# Tuning an antibody against a Leisingera helix-turn-helix transcriptional regulator

The target, a helix-turn-helix transcriptional regulator from unclassified Leisingera: MQTGDLAALSGRSVPTFNREFRRIFGASPAQWRKQRKLDQAKGLLENTREAVTGIGLAVGYDSTSHFISAFKKQFGMTPGQFRAAIAAADP

The starting antibody Fv, with heavy (HC) and light (LC) chains each numbered sequentially: VH: QVQLVQSGAEVKKPGESVKVSCKASGYTFTNYFMHWVRQAPGQGLEWMGWIFFNNGVTQYNEKFKGRVTITADKSTSTAYMELSSLRSEDTAVYYCARAYYELGYWGQGTTVTVSS VL: DIQMTQSPSSLSASVGDRVTITCKASQNVDSYVAWYQQKPGKAPKLLISSYNKLQSGVPSRFSGSGSGTDFTLTISSLQPEDFATYFCQQSDDYPYTFGQGTKVEIK

Computed backbone of the complex, before any changes:
Amino acid sequence: MQTGDLAALSGRSVPTFNREFRRIFGASPAQWRKQRKLDQAKGLLENTREAVTGIGLAVGYDSTSHFISAFKKQFGMTPGQFRAAIAAADP
Amino acid sequence: QVQLVQSGAEVKKPGESVKVSCKASGYTFTNYFMHWVRQAPGQGLEWMGWIFFNNGVTQYNEKFKGRVTITADKSTSTAYMELSSLRSEDTAVYYCARAYYELGYWGQGTTVTVSS
Amino acid sequence: DIQMTQSPSSLSASVGDRVTITCKASQNVDSYVAWYQQKPGKAPKLLISSYNKLQSGVPSRFSGSGSGTDFTLTISSLQPEDFATYFCQQSDDYPYTFGQGTKVEIK
Repeated sequence: MQTGDLAALSGRSVPTFNREFRRIFGASPAQWRKQRKLDQAKGLLENTREAVTGIGLAVGYDSTSHFISAFKKQFGMTPGQFRAAIAAADP
Repeated sequence: QVQLVQSGAEVKKPGESVKVSCKASGYTFTNYFMHWVRQAPGQGLEWMGWIFFNNGVTQYNEKFKGRVTITADKSTSTAYMELSSLRSEDTAVYYCARAYYELGYWGQGTTVTVSS
Repeated sequence: DIQMTQSPSSLSASVGDRVTITCKASQNVDSYVAWYQQKPGKAPKLLISSYNKLQSGVPSRFSGSGSGTDFTLTISSLQPEDFATYFCQQSDDYPYTFGQGTKVEIK
């Protein structure tokens, strides 16, 4: 669901919605959607064995390097490092 | 329980196209990859590509680039694989699969025969 | 493309035998290897993911090992239902590729 869809459902202008959204969630709607994409990627890394490049593409990154950088920025490690960590913790 | 049911066998002539369907049942979420894999008679398995059901993003094996198109219809939980400009070496069983996971489910296969 | 080379191409074995099938990747594929069983006229069945993760419902006599370029599927005590063709597959890089298969036949 895009920012405009949420604003329309709330009956607010996009600028008003963005200000209220940031106040509540600590991130703009755009930043929040980026975090959601990376959360989705994290889930795919956990629940599939698809190649990292394919997961980045599937969640909306057109560049694997941008995906890796963004993932590392949000989670503190690369997608590959994340998979290695969860594999070591596998019950 | 997940089931993948594929469309029936096809007989084609060289130069024609074939479109195979794969209907998923037993779940409604779209956060998964559907793969297509083929197997020529007496041969091994060959990965053709995948589609991410959530948004329709695809990845193809470069060998089939320009000839294969993978699509999905979320409303019917159905994936499609279309292979164009068929050749005799495209004679194979075509599988859809959701691989790697406790959900490593495969369709029953669709035999495509290309003969002149 | 990453080539997956299986050994042997075929083998004959008796019920109760220990069977070892190897798969060598042409480059490091980390842990991104799966093993499949296929019986005539049937779709492949996933046995092992992530080189050593046994799938639900797969008997414990199946195990996977290896790393990097060299991977092994072991059947500790072959059973009548295990006579089939086995494939390895890598998912480290595109295109995903399969080994040529190993046919396990009854002696």

All structures and binding outcomes here are computed predictions, not measurements.

## 1. Is LC V33→L predicted to improve on the starting baseline?

Prediction: No, they are roughly equal. Neither side chain at this CDR-L1 position steadily touches the target. Neighboring LC Y32 slips off target R49 at no apparent cost, and the baseline stays.

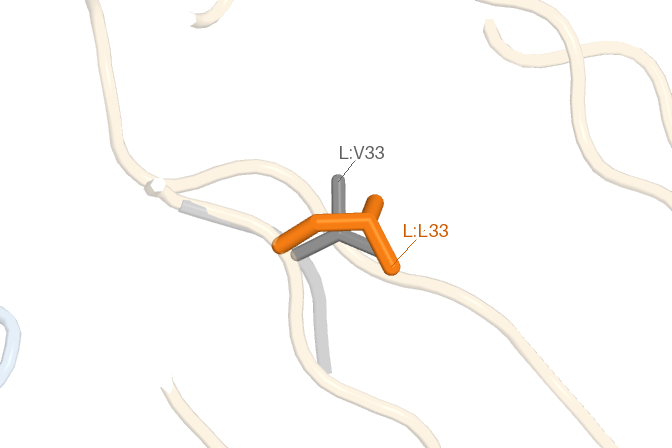
LC V33→L, with the old side chain gray and the new one orange; target residues, blue in these close-ups, are too distant to appear. These views use one predicted model apiece and draw its polar contacts as dashes; the text counts only contacts that most of the models share.

## 2. Would you expect LC S91→A with LC Y96→R to loosen the hold on the target?

Prediction: No, the hold is about the same. In CDR-L3, alanine gives up serine's hydrogen bond to the target's R49 backbone. Arginine trades tyrosine's hydrogen bonds to target E50 and A51 for a salt bridge with E50. Gains and losses may cancel, and neither swap is kept.

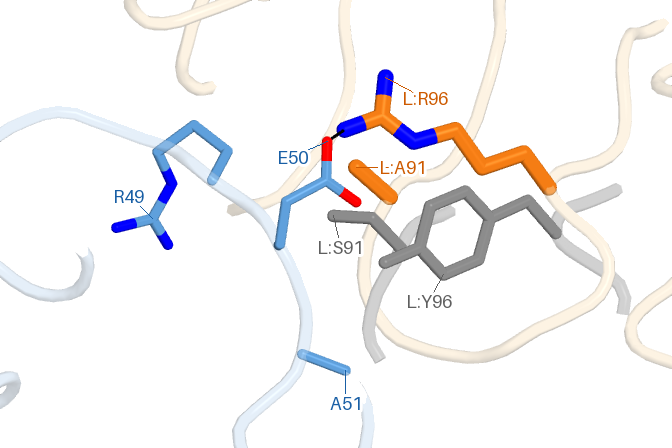
LC S91→A and Y96→R beside target R49, E50 and A51.

## 3. Is LC S50→K a worse predicted binder than the baseline?

Prediction: Yes, far worse. The CDR-L2 serine hydrogen-bonds to target R49, while the mutant has no reliable docked structure. Placing a positive lysine beside a positive arginine is a plausible cause.

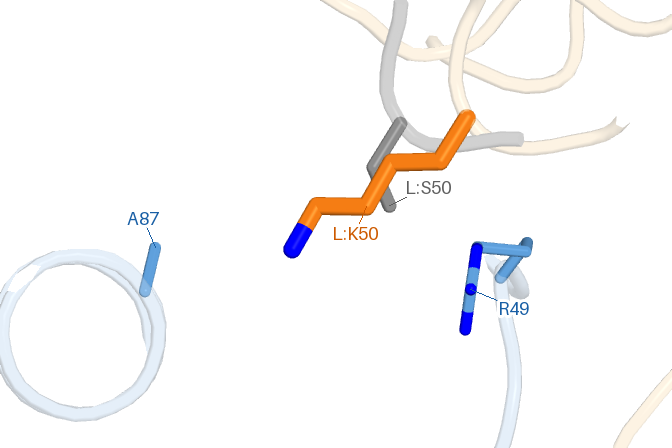
LC S50→K near target R49 and A87.

## 4. Does HC F52→Y come out ahead in the model?

Prediction: No, it is about level. Both rings rest against target L44 and A58 from CDR-H2. Tyrosine's hydroxyl turns packing against target Q40 into a hydrogen bond, with no clear benefit, so phenylalanine stays.

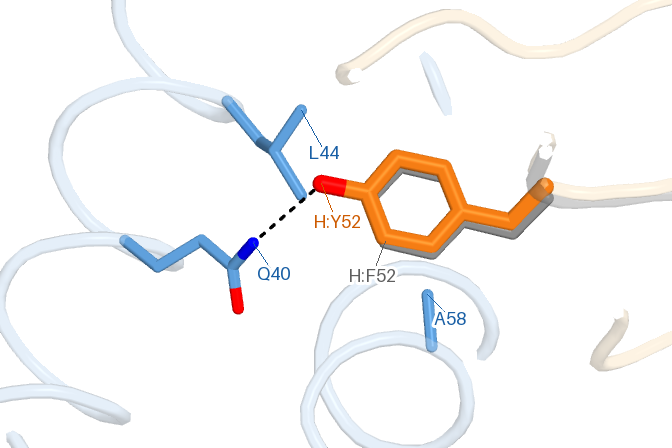
HC F52→Y with target Q40, L44 and A58.

## 5. Should we expect a looser grip from HC A99→D plus LC S91→H?

Prediction: No, it tightens. In CDR-H3, alanine has no steady contact, whereas aspartate forms a salt bridge with target R49, despite sitting near the target's negative E50. The LC histidine preserves serine's hydrogen bond to the R49 backbone and adds packing.

Both swaps engage the same arginine, so their contributions can't be separated. The pair becomes the baseline.

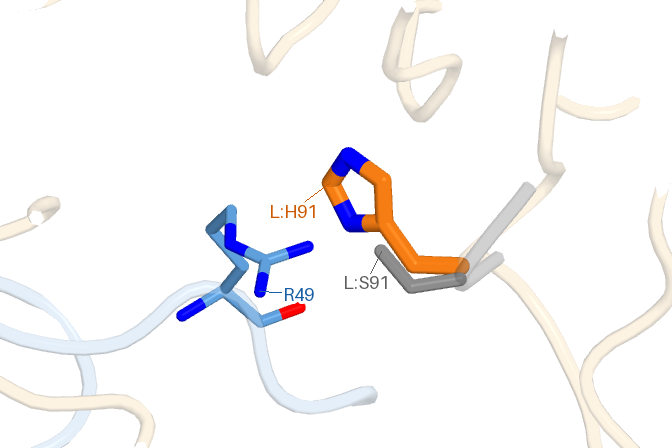
LC S91→H next to target R49.

## 6. Does HC D99→A with HC Y101→L bind worse in the model?

Prediction: Yes, worse. Returning to alanine removes the salt bridge to target R49. Farther along CDR-H3, leucine preserves tyrosine's packing and backbone hydrogen bond with target N47. That makes the missing aspartate the likelier culprit, though the swaps come together. Both are dropped.

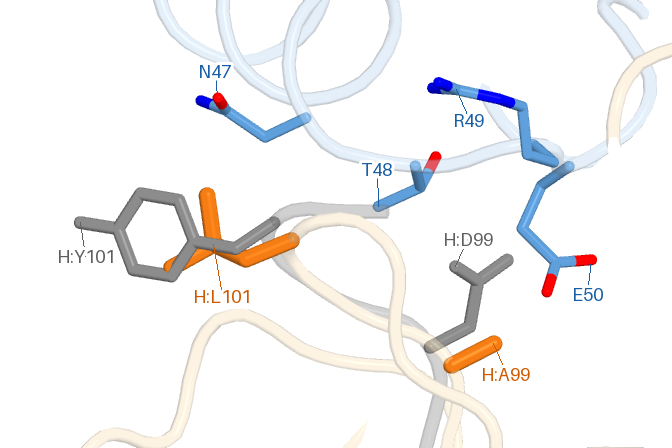
HC D99→A and Y101→L along target N47, T48, R49 and E50.

## 7. Is HC N31→W with HC F33→L a predicted improvement?

Prediction: No, a big step backward. In the baseline's CDR-H1, asparagine hydrogen-bonds to target Q40, and phenylalanine lies across target L44, T48, E50 and A58. The mutant cannot be placed with confidence. Tryptophan may crowd a polar spot, leucine may cover too little surface, or both.

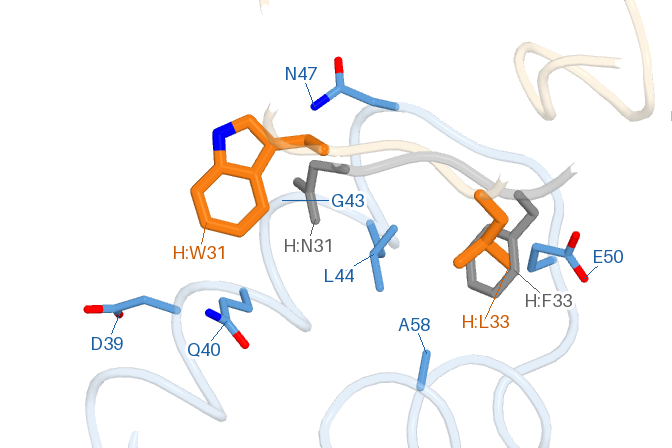
HC N31→W and F33→L facing target Q40, L44, E50 and A58.

## 8. Would you expect HC D99→A with LC H91→N to weaken the hold?

Prediction: Yes, it weakens. Alanine again forfeits the salt bridge to target R49. The LC asparagine still hydrogen-bonds to that residue's backbone but lacks histidine's packing. A thinner set of contacts around the arginine probably explains the decline, and the baseline stands.

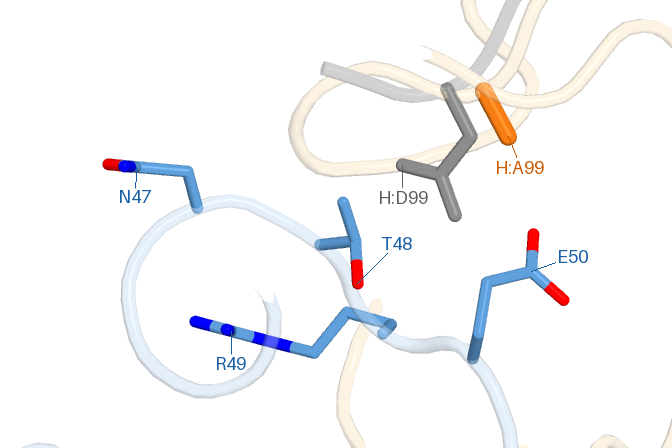
HC D99→A beside target N47, T48, R49 and E50.

## 9. Is predicted binding worse with LC Y94→M and LC Y96→R?

Prediction: Yes, much worse, with no trustworthy pose. Both CDR-L3 tyrosines hydrogen-bond to target E50 and press against A51, and LC Y94 also covers target G54. The arginine is tolerated in mutant 2, which casts suspicion on the methionine or on losing both rings, although the background differs.

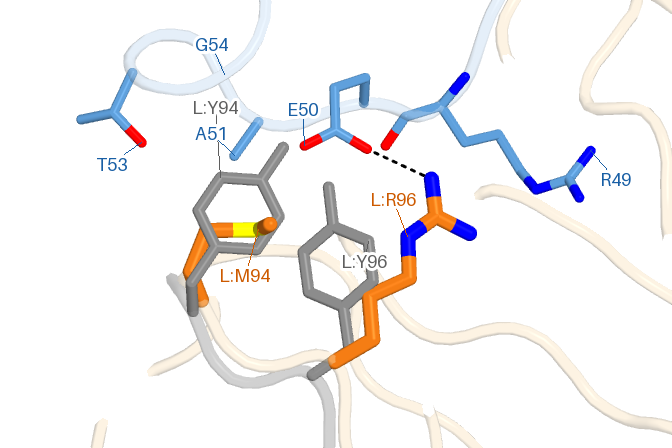
LC Y94→M and Y96→R around target E50, A51 and G54.

## 10. Does the model rate HC Y100→S above the baseline?

Prediction: No, it is a step backward. This CDR-H3 tyrosine leans on target N47, which the much smaller serine only grazes. The ring likely supplies useful contact area, and it stays.

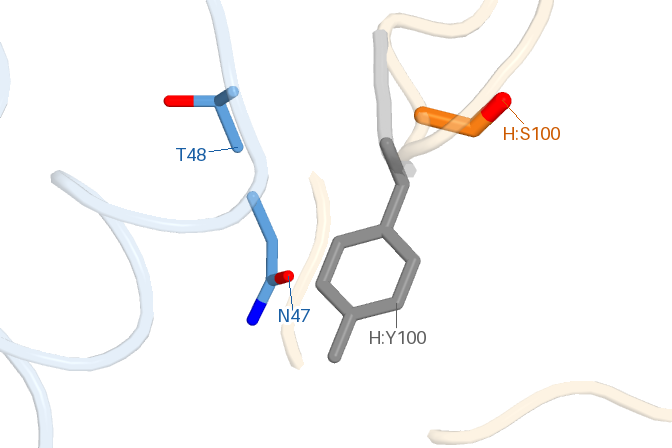
HC Y100→S near target N47 and T48.

## 11. Is LC S50→L expected to loosen the hold?

Prediction: No, it is essentially unchanged. In this baseline the CDR-L2 serine has no lasting target contact, and leucine finds none either. The position seems to accept a larger, uncharged side chain, but the swap is not kept.

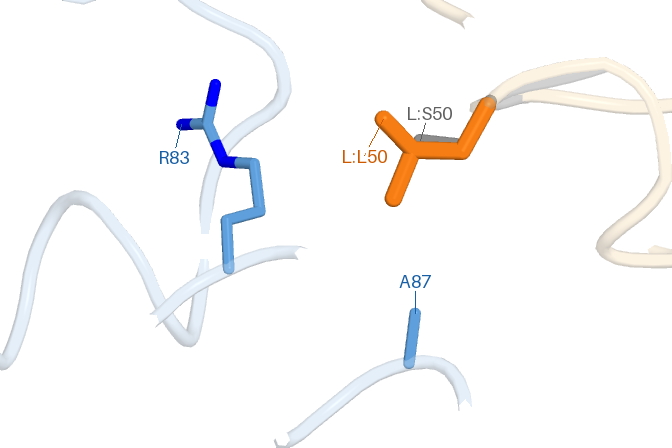
LC S50→L near target R83 and A87.

## 12. Is HC E102→G a poorer binder in the model?

Prediction: No, it's better, and it becomes the baseline. The CDR-H3 glutamate has no steady contact and glycine only brushes target R49, so the effect looks indirect. HC D99 gains packing and a hydrogen bond to the target's E50 backbone, while HC F33 reaches target I55. Extra flexibility, or one less negative charge, may let the loop settle.

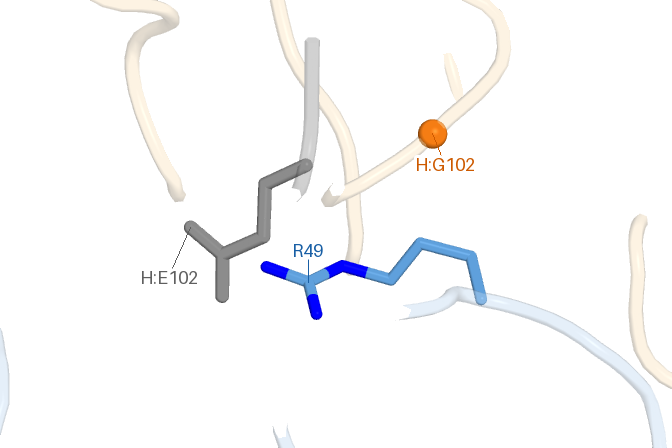
HC E102→G near target R49, with the old binder laid onto the new pose.

## 13. Are HC V57→S and HC Q59→P together a predicted upgrade?

Prediction: No, they are a major setback, leaving no convincing complex. The CDR-H2 valine meets target L57 and A58, while glutamine just skims L57. Serine would weaken that hydrophobic patch and proline could distort the backbone; either might be responsible.

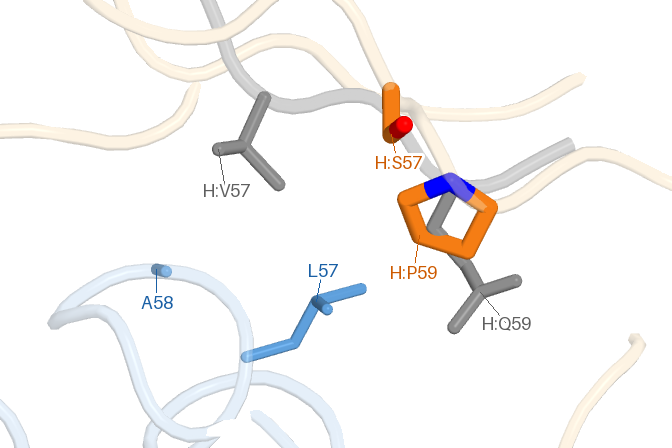
HC V57→S and Q59→P laid onto the earlier design's pose, by target L57 and A58.

## 14. Would you expect LC D30→G with LC H91→E to loosen the grip?

Prediction: Yes, greatly. LC position 30, in CDR-L1, makes no steady contact either way. At LC 91, glutamate loses histidine's packing and backbone hydrogen bond with target R49, and framework residue LC S49 lets go of it too.

No salt bridge forms in exchange, perhaps because target E50 and HC D99 make the area unwelcoming to another acid. The glycine's share is unknown, and neither swap is kept.

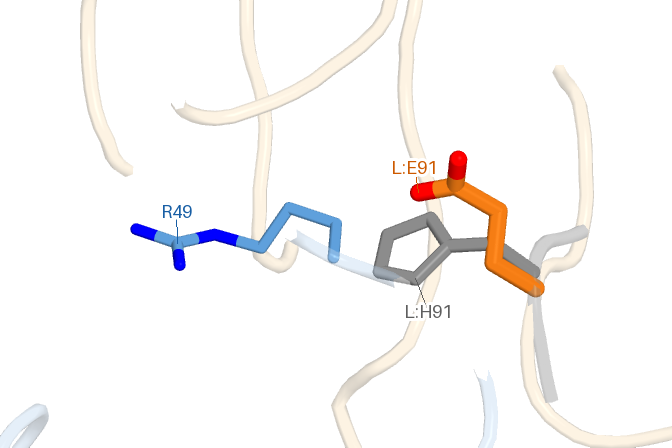
LC H91→E beside target R49.

## 15. Does HC D99→G fall below the baseline in predicted binding?

Prediction: Yes, far below, with no dependable pose. In this baseline, the aspartate packs against target T48 and E50 and hydrogen-bonds to the backbone of R49 and E50. Glycine removes that side chain entirely. Since earlier alanine versions still dock, added slack in CDR-H3 may also contribute.

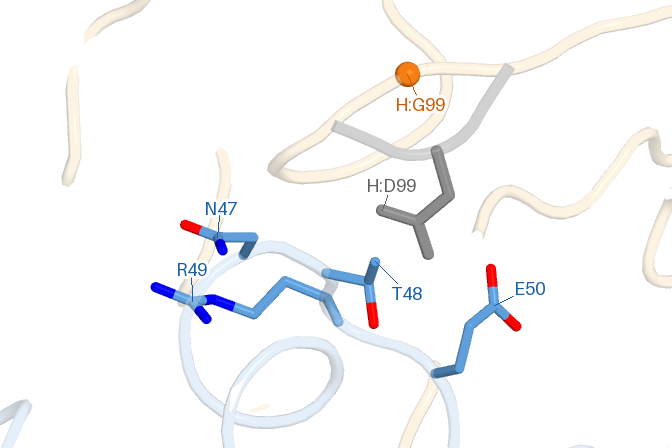
HC D99→G along target N47, T48, R49 and E50.

## 16. Does the model favor LC Y32→E with LC S50→L over the baseline?

Prediction: Yes, it's an improvement. In CDR-L1, glutamate forms a salt bridge with target R83, which tyrosine hardly reaches. Leucine exchanges serine's hydrogen bond to target R49 for packing against R49, R83, I86 and A87. LC Y51 and N52 also settle onto target A87 and P91.

Leucine alone is neutral in mutant 11, so it may need the glutamate or the intervening HC E102→G. Both swaps join the baseline.

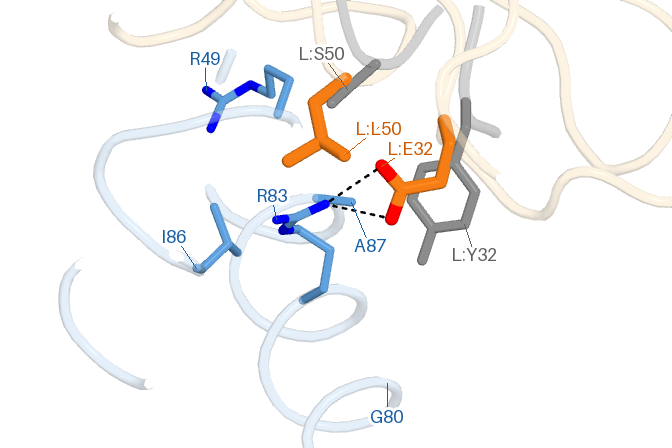
LC Y32→E and S50→L among target R49, R83, I86 and A87.

## 17. Should LC S49→Q with LC Y96→W be expected to weaken the hold?

Prediction: No, it stays about the same. The framework glutamine keeps serine's hydrogen bond to target R49 but not its packing. Tryptophan lies against target R49 and E50, without tyrosine's hydrogen bonds. LC E32 loses its salt bridge, while new packing from HC F33, W50 and F52 may compensate. The baseline is unchanged.

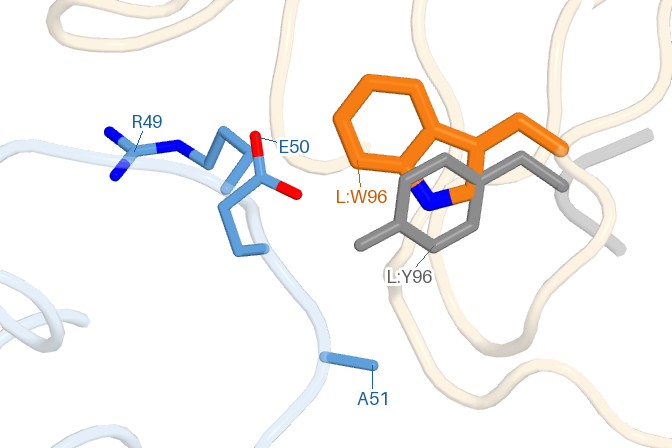
LC Y96→W beside target R49, E50 and A51.

## What this target wants from a binder

The best design is mutant 16, carrying HC A99→D and E102→G with LC Y32→E, S50→L and S91→H. Its modelled interface is confident, and it is predicted to bind far better than the start.

Its sequence: VH: QVQLVQSGAEVKKPGESVKVSCKASGYTFTNYFMHWVRQAPGQGLEWMGWIFFNNGVTQYNEKFKGRVTITADKSTSTAYMELSSLRSEDTAVYYCARDYYGLGYWGQGTTVTVSS VL: DIQMTQSPSSLSASVGDRVTITCKASQNVDSEVAWYQQKPGKAPKLLISLYNKLQSGVPSRFSGSGSGTDFTLTISSLQPEDFATYFCQQHDDYPYTFGQGTKVEIK

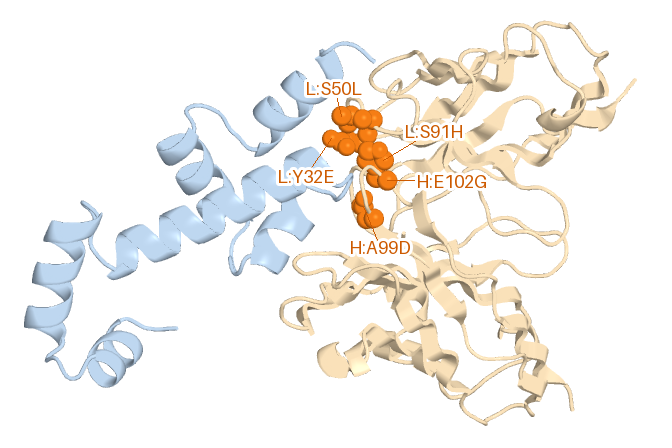
The final complex, with the target pale blue, the binder pale orange and side chains that differ from the start as orange spheres.

The predictions favor close contact with the target's T48–A51 loop. They prefer aspartate at HC 99 and histidine at LC 91, both of which finish hydrogen-bonded to the target's R49 backbone. Polar groups on HC H35, HC W50 and LC Y96 meet target E50. Within CDR-H3, tyrosine does better than serine at HC 100, and glycine better than glutamate at HC 102.

On one flank, the favored designs cover target L44, G54, L57 and A58 with aromatic or hydrophobic side chains at HC 33, 50, 52 and 57 and LC 94, while HC N31 hydrogen-bonds to target Q40. On the other, they pair an acid at LC 32 with leucine at LC 50 against the target's R83–A87 helix.

The clearest things to avoid are lysine at LC 50 and glycine at HC 99. On the weaker evidence of paired swaps, the predictions also discourage glutamate at LC 91, replacing both CDR-L3 tyrosines, and disturbing HC 31 and 33 or HC 57 and 59.